# Designing a minibinder for a phage gp6-like connector protein

The target is the phage gp6-like head-tail connector protein from an Alphaproteobacteria bacterium.

Target sequence: MKTQLISMAVQLPVLLSEARDFLKISHQDEGALIASYIRAATTACETFTARKLISQQWQLTLNNWRGDGPEGVIQIPLSPLLSIDKIEVWTTGAFQVIAPANYLLDNVSYLAKIVPQTGYQWPEPETDVAGISITVSAGFGDSQNDVPPDIRLGLLHWLAAAYDGGQMADNQAVLMAEKLWQPYRRLAL

Starting binder: QELSRRARALREFYKYVIDEAMSRMQEIRAALEEAERRADEDGGESDEEYLRELRAQLKLLEAQLQTARQQMNEFLALIAELERSQ

Here is the predicted structure of the unmutated complex.
């Protein structure tokens, strides 16, 4: 399974004005630079938690329907999974969209699953490579207000530490961010 | 191309993030190996749901780590460029 981002999050999980206030910056210069630090903090949080913050669209490419789980069940390595936007299979010389009525999203487990409806069999792709395309949306929502407040506060701490250019070793702002993010980590060991 | 102090520091922040994720993946791999060993010894009382969950979590982290490396490299390069143009 290969994953590819096809629609980026259209908003930042923290507003530029919020970042400026937290950094105590009174000028309106460096907007693009500050936005880049917000994006850096976003990636750090998404890596720490294994969750996407603002809704973004991803394409999953498969060669066949035989994944690691039960036959015909497709595990989706993106969280929180908001929707299965479409499933396409290469048949008759083109990608053909599978009707949504033929499958279900099982979002109860730690990893979301696509399950074929009872009696439905996935069409076999007429190519051996990349014959299956699944488009999904993942994130807490489209707005910064959909992102949990403690995640957003952690983003502010992290970006401030990085913007200040201090050392990573024993960085209290990074440790604070991780403490705020910890409840959202996707793991039970 | 020479990086500012701030961009060099950001690179260290990224290294920390990647190393932590790698360490977490190794913890999951070890838990998976132990759970598989117990399943073989106990003749199937092992929690099949637990094994499936560990494999799913490992898959999730592998996908996220691949994405994170790419994005972090892109953001570091962009920040370095913005600092030179400002």
């Amino acid at each position: 399974m290969k994953t590819q981002l096809i629609s980026m999050a259209v908003q930042l999980p923290v507003l530029l004005s919020e970042a400026r206030d937290f950094l105590k910056i009174s000028h309106q210069d460096e907007g693009a630079l500050i936005a880049s630090y917000i994006r850096a903090a976003t990636t750090a949080c998404e890596t720490f938690t294994a969750r996407k913050l603002i809704s973004q669209q991803w394409q999953l490419t498969l060669n066949n329907w035989r994944g690691d789980g039960p036959e015909g069940v497709i595990q989706i390595p993106l969280s929180p999974l908001l929707s299965i936007d479409k499933i396409e299979v290469w048949t008759t010389g083109a990608f053909q969209v599978i009707a949504p009525a033929n499958y279900l999203l099982d979002n109860v487990s730690y990893l979301a699953k696509i399950v074929p409806q009872t009696g439905y069999q996935w069409p076999e792709p007429e190519t051996d490579v990349a014959g299956i395309s699944i488009t999904v949306s993942a994130g807490f929502g489209d707005s910064q207000n959909d992102v949990p407040p403690d995640i957003r506060l952690g983003l502010l701490h992290w970006l401030a530490a990085a913007y200040d250019g201090g050392q990573m070793a024993d960085n209290q702002a990074v440790l604070m961010a991780e403490k705020l993010w910890q409840p959202y980590r996707r793991l039970a060991l | 191309q020479e990086l500012s102090r701030r961009a060099r520091a950001l690179r260290e922040f990224y290294k920390y993030v990647i190393d932590e994720a790698m360490s977490r993946m190794q913890e999951i791999r070890a838990a998976l190996e132990e759970a598989e060993r117990r399943a073989d010894e106990d003749g199937g009382e092992s929690d099949e749901e637990y094994l499936r969950e560990l494999r799913a979590q490992l898959k999730l982290l592998e996908a996220q780590l691949q994405t994170a490396r790419q994005q972090m490299n892109e953001f570091l390069a962009l920040i370095a460029e913005l600092e030179r143009s400002q």

Every structure here is a prediction, and every verdict on binding is computed from those models rather than measured.

## Candidate 1

Problem: The starting binder is our first reference, the design to beat. Its F13 rests against target W158, A161, A162, M168 and V174, and its A68 against target T47. What follows from F13->L and A68->R?

Solution: Predicted affinity decreases. The binder shifts, L13 trades target A161 and V174 for Y37 and A40, and R68 hydrogen-bonds to target T43. Leucine may fill the ring's hydrophobic site poorly, though either change could be responsible.

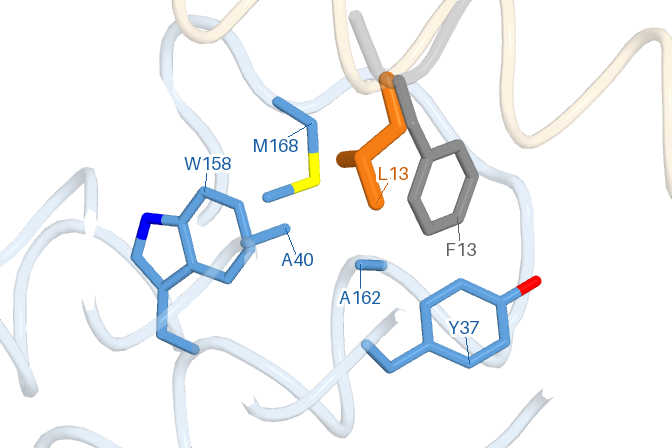
F13->L beside target Y37, W158, A162 and M168, with the old side chain gray, the new one orange and target residues blue. Dashes in these pictures mark polar contacts in a single prediction; the text follows the consensus of the predictions, so the two can differ.

## Candidate 2

Problem: Binder F13 occupies that same hydrophobic site, while L61 grazes target A50. How do F13->H and L61->V fare?

Solution: The pair underperforms in silico. In a shifted pose, H13 hydrogen-bonds to the backbone of target A162 and keeps M168, but loses W158, A161 and V174. V61 has no lasting partner. One polar bond probably cannot repay the lost nonpolar contact.

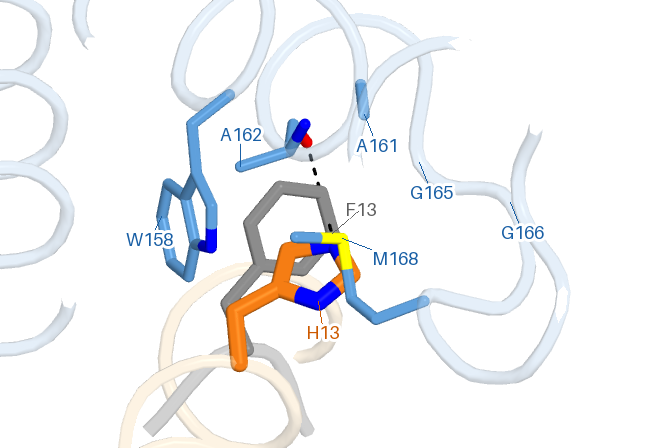
F13->H among target W158, A161, A162 and M168.

## Candidate 3

Problem: Binder Y14 touches target A40, and V17 touches target A44 and T47. What do Y14->M and V17->I do?

Solution: Predicted affinity is about the same, and the reference stays. M14 makes no steady contact, while I17 keeps valine's partners and adds target W158. Both changes may be harmless, or a loss and a gain may cancel.

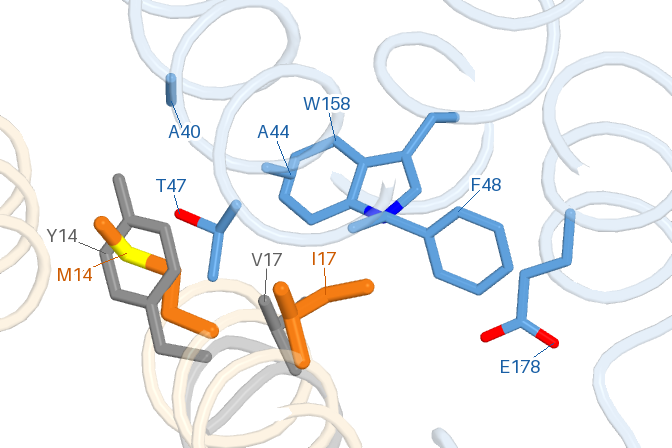
V17->I and Y14->M with target A40, A44, T47 and W158.

## Candidate 4

Problem: Binder F13 lies in the site around target W158, and A21 just reaches target T47. What should we expect of F13->W with A21->E?

Solution: Together they are predicted to diminish binding. W13 keeps all of phenylalanine's partners and E21 hydrogen-bonds to target T47, yet the binder moves, its A9 leaving target G165 and its L10 leaving target W158. Accommodating the larger ring or the new charge may disturb neighbouring contacts.

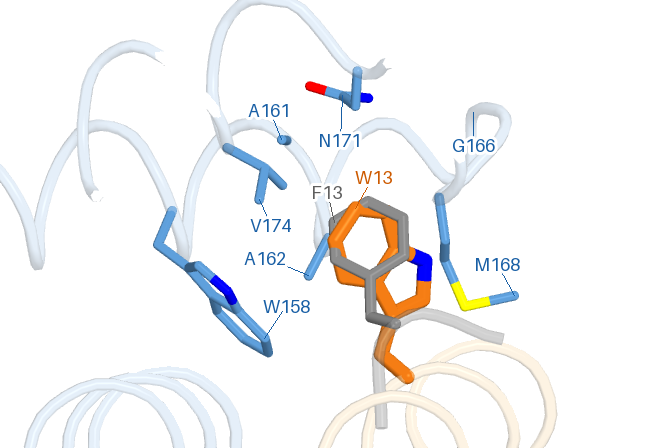
F13->W among target W158, A161, A162, M168 and V174.

## Candidate 5

Problem: Binder R6 lies against target Y37 and Y163, hydrogen-bonding to the latter's backbone. Binder Y50 skims target L189. Where do R6->G and Y50->E lead?

Solution: Predicted affinity is lower. G6 has only a backbone hydrogen bond to target Y37, and E50 has no stable contact. Losing arginine's reach to target Y163 is a plausible cost, as is glycine's tendency to loosen a helix.

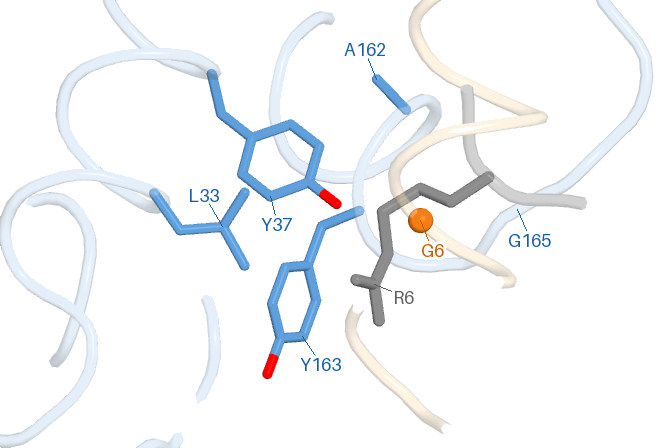
R6->G near target L33, Y37 and Y163.

## Candidate 6

Problem: Binder V17 meets target A44 and T47, while I28 brushes target L189. What is the effect of V17->T and I28->W?

Solution: This candidate underperforms the reference in silico. W28 settles against target L187 and L189, but T17 loses target A44, and binder Q64 loses its hydrogen bond to target T47. Threonine resembles valine in shape, so its polarity may be the difficulty, although the bulky tryptophan could also contribute.

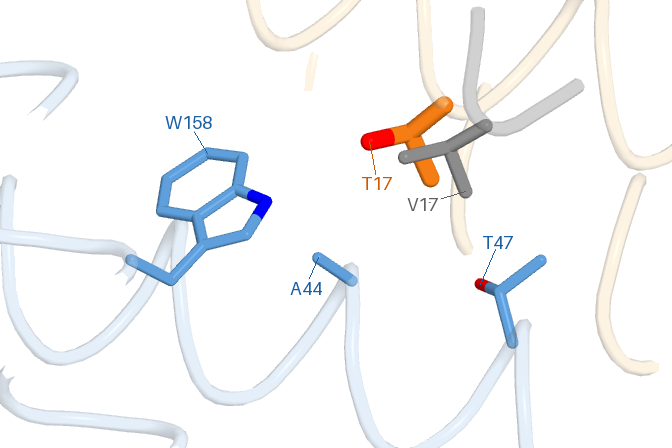
V17->T with target A44, T47 and W158.

## Candidate 7

Problem: Binder A21 lightly touches target T47, and A56 sits on target L111. What happens when both grow, through A21->Y and A56->I?

Solution: Predicted affinity decreases sharply. Y21 leans on target T47 and I56 adds target Q75 and P77, but binder L10, Y16 and L60 lose target W158, E178 and A50, respectively. Extra bulk may prop the surfaces apart elsewhere.

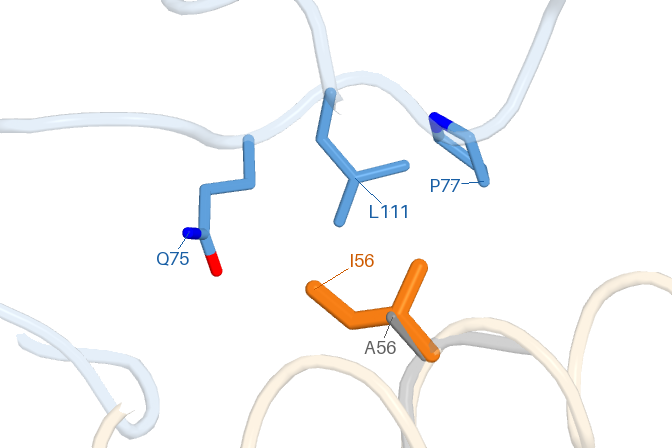
A56->I with target Q75, P77 and L111.

## Candidate 8

Problem: Binder A31 scarcely reaches target L189, and E53 lies against target Y110. How does the model respond to A31->I and E53->K?

Solution: The changes are predicted to diminish binding. I31 engages target L189 and K53 adds target L111, while contacts from binder R6, L10 and Y16 are lost. The local contacts do not explain the decline.

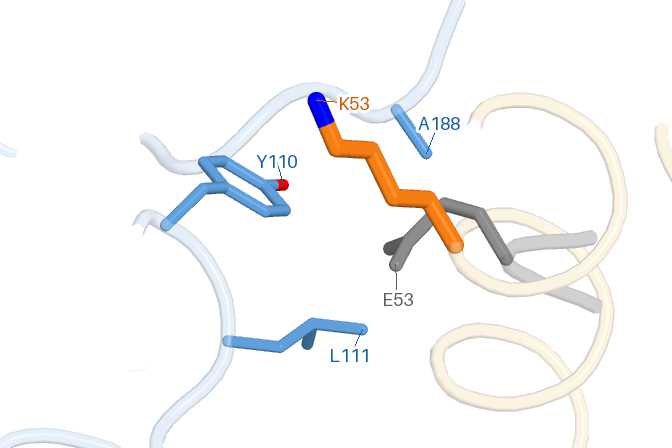
E53->K near target Y110, L111 and A188.

## Candidate 9

Problem: Binder T67 contacts target W58, and F75 covers target R39 and A40. What comes of T67->S and F75->K?

Solution: Predicted affinity is much lower. The pose moves, S67 has no steady partner, and K75 places a positive charge near target R39. Repulsion and the loss of a broad nonpolar ring are likely contributors.

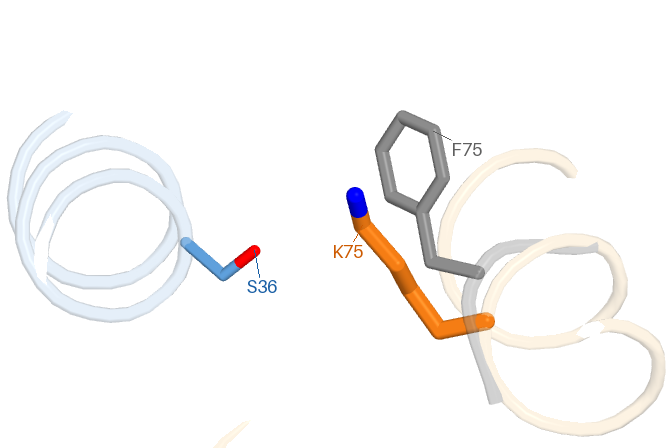
F75->K beside target S36.

## Candidate 10

Problem: Binder A9 touches target G165, and K59 forms a salt bridge with target D68. What do A9->T and K59->Y bring?

Solution: Predicted affinity increases, and both changes enter the reference. T9 stays on target G165, while Y59 only grazes target M1 and T3. Elsewhere, binder R6 hydrogen-bonds to target Y37, and binder Y50 and R52 reach target L187 and Q75, respectively. The salt bridge appears dispensable, but contacts at the changed positions do not account for the gain.

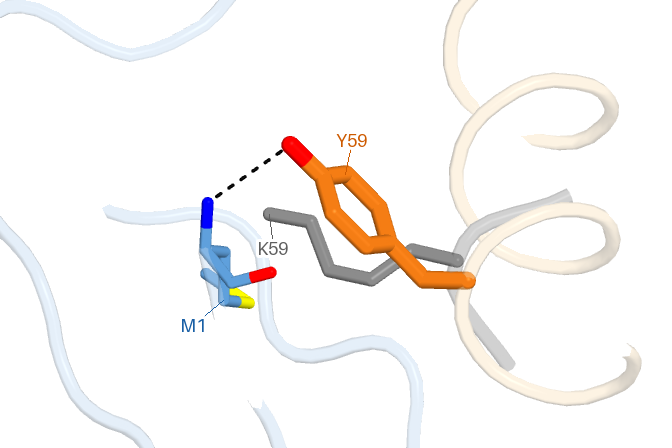
K59->Y near target M1.

## Candidate 11

Problem: In the new reference, binder V17 still meets target A44 and T47. Binder R24 sits near the positive target R185 and hydrogen-bonds to the backbone of target L187. How do V17->A and R24->L compare?

Solution: They underperform by a wide margin in silico. A17 loses target T47, and L24 touches target L187 without the hydrogen bond. Binder Y50, E53 and L54 also lose contacts with the target's tail. These losses seem to outweigh any relief from repulsion.

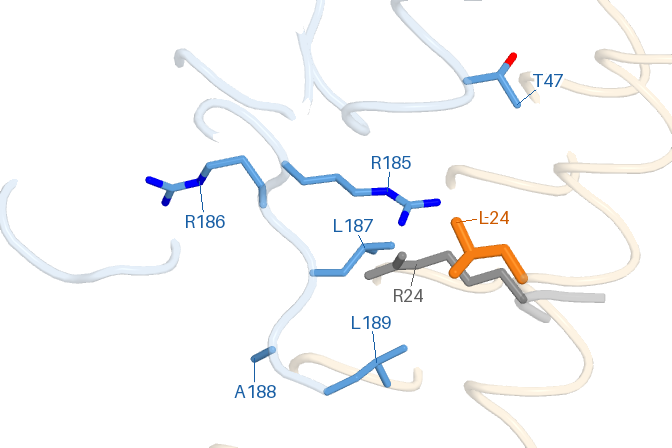
R24->L beside target R185, R186, L187 and L189.

## Candidate 12

Problem: Binder L54 rests on target L189, and F75 now spans target L33, S36 and Y37. What results from L54->F and F75->M?

Solution: A large decrease in predicted affinity follows. F54 keeps target L189, but M75 holds only target S36. A flexible chain may cover this patch less well than a flat ring, though a cost from F54 cannot be excluded.

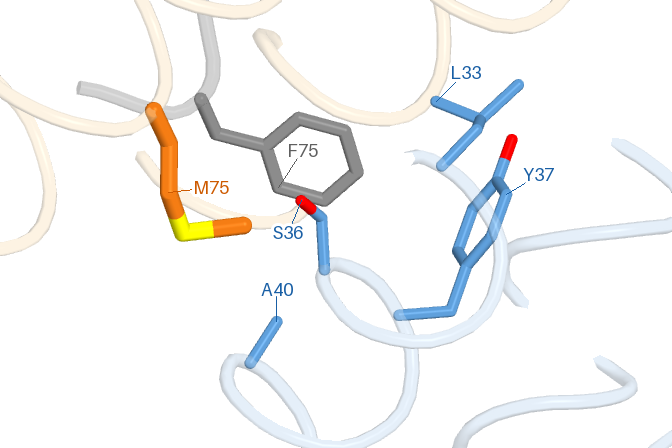
F75->M with target L33, S36, Y37 and A40.

## Candidate 13

Problem: Binder E12 touches target M168. Binder Y16 contacts target M168, V174 and E178, with a hydrogen bond to the last. What do E12->A and Y16->W do?

Solution: Predicted affinity hardly moves, and neither change is kept. A12 just brushes target M168, which is also W16's only partner. Binder L10 gains target Y37 and A40, so either that compensates or the lost contacts matter little.

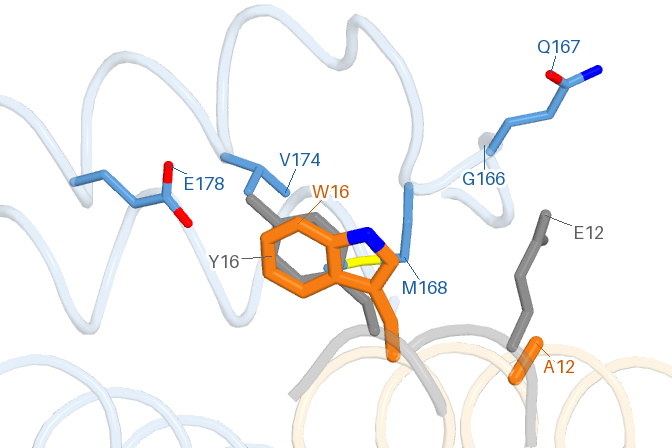
Y16->W and E12->A near target M168, V174 and E178.

## Candidate 14

Problem: Binder Y16 again starts against target M168, V174 and E178, while L61 skims target T47. Where do Y16->H and L61->I land?

Solution: They roughly match the reference in silico, so it stands. H16 keeps only target M168, and I61 has no persistent contact. Two different rings now give up the bond to target E178 without evident cost, suggesting that it contributes little.

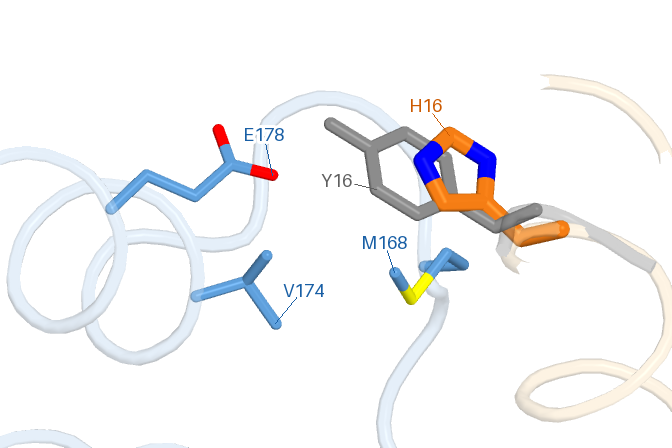
Y16->H with target M168, V174 and E178.

## Candidate 15

Problem: Binder E49 makes glancing contact with target S109, Y110 and K113, and F75 covers target L33, S36 and Y37. What follows from E49->Y and F75->V?

Solution: Predicted affinity is lower. Y49 only grazes target K113, and V75 retains just target S36. Valine is probably too short to span the patch, consistent with the other replacements of this ring, though each comes with a second change.

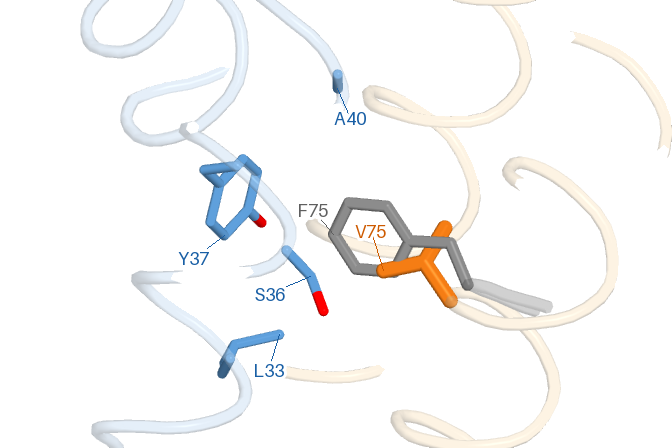
F75->V with target L33, S36, Y37 and A40.

## Candidate 16

Problem: Binder L60 nestles among target A50, P77 and L78, while T67 now only brushes target W58. How do L60->Y and T67->Q fare?

Solution: The pair is predicted to boost binding and joins the reference. Y60 lies against target E46, A50, R51, K52 and L78, hydrogen-bonding to the backbones of E46 and R51. Q67 rests on target W58 and hydrogen-bonds to target K52. Both longer side chains seem to combine nonpolar contact with well-placed polar tips, so neither can take sole credit.

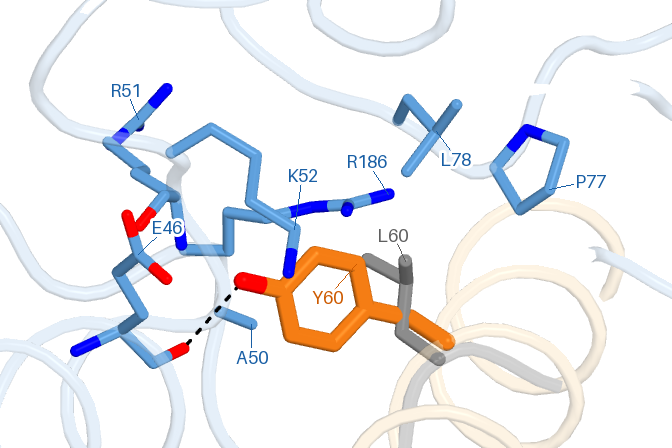
L60->Y among target E46, A50, R51, K52 and L78.

## Candidate 17

Problem: Binder R5 lightly touches target Y163, D164 and G165. Binder Q71 lies along target R39, hydrogen-bonding to its backbone and to target T43. What is the effect of R5->Q and Q71->Y?

Solution: Predicted affinity is essentially unchanged, and the reference is retained. Q5 has no steady partner, and Y71 touches target R39 without either hydrogen bond. New contacts from binder L10 to target Y37, A40 and W158 may offset those losses.

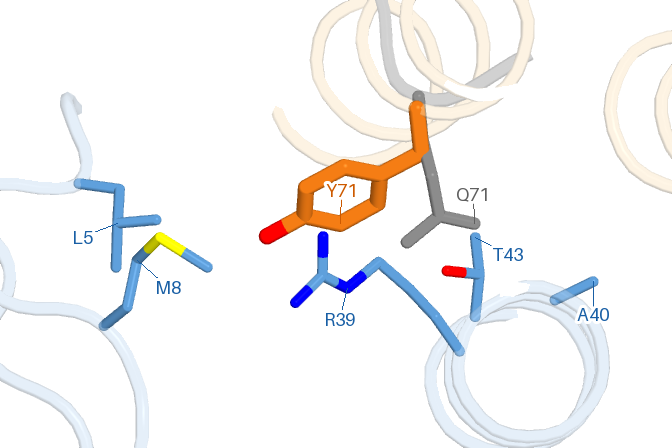
Q71->Y near target R39, A40 and T43.

## What the predictions favor

The best design is candidate 16, which carries A9->T, K59->Y, L60->Y and T67->Q. Its modelled interface is confident, and its predicted affinity is far higher than the starting binder's.

Final binder: QELSRRARTLREFYKYVIDEAMSRMQEIRAALEEAERRADEDGGESDEEYLRELRAQLYYLEAQLQQARQQMNEFLALIAELERSQ

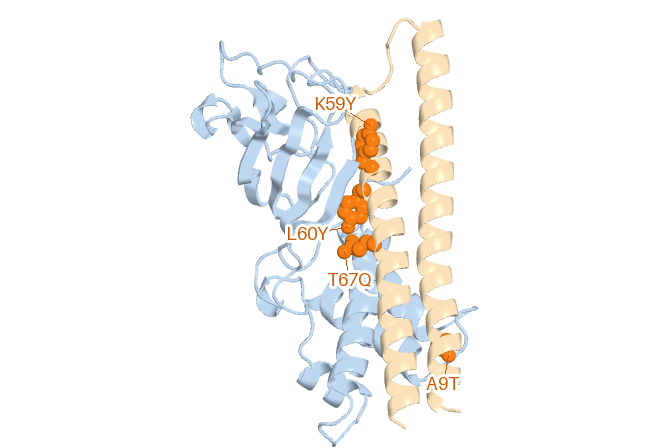
The final complex, with the target pale blue, the binder pale orange and side chains that differ from the start as orange spheres.

Because the changes come in pairs, lessons about single positions are inferences. On the binder's first helix, the predictions favor phenylalanine at 13, against target W158, A161, A162 and M168, and a branched nonpolar residue at 17, against target A44 and T47. Binder R6 and R24, which reach the target's backbone, appear worth keeping.

On the second helix, they favor phenylalanine at 75 across target L33, S36, Y37 and A40. Tyrosine at 60 and glutamine at 67 suit the region around target K52, where a side chain can both pack and hydrogen-bond. Binder T9 and Y59 are favored together for less obvious reasons, while positions 5, 12, 14, 16 and 71 tolerate the replacements tried.

The predictions argue against replacing binder F13 or F75, shrinking position 17 or making it polar, putting glycine at 6, enlarging 21 and 56 together, or bringing a positive charge close to target R39.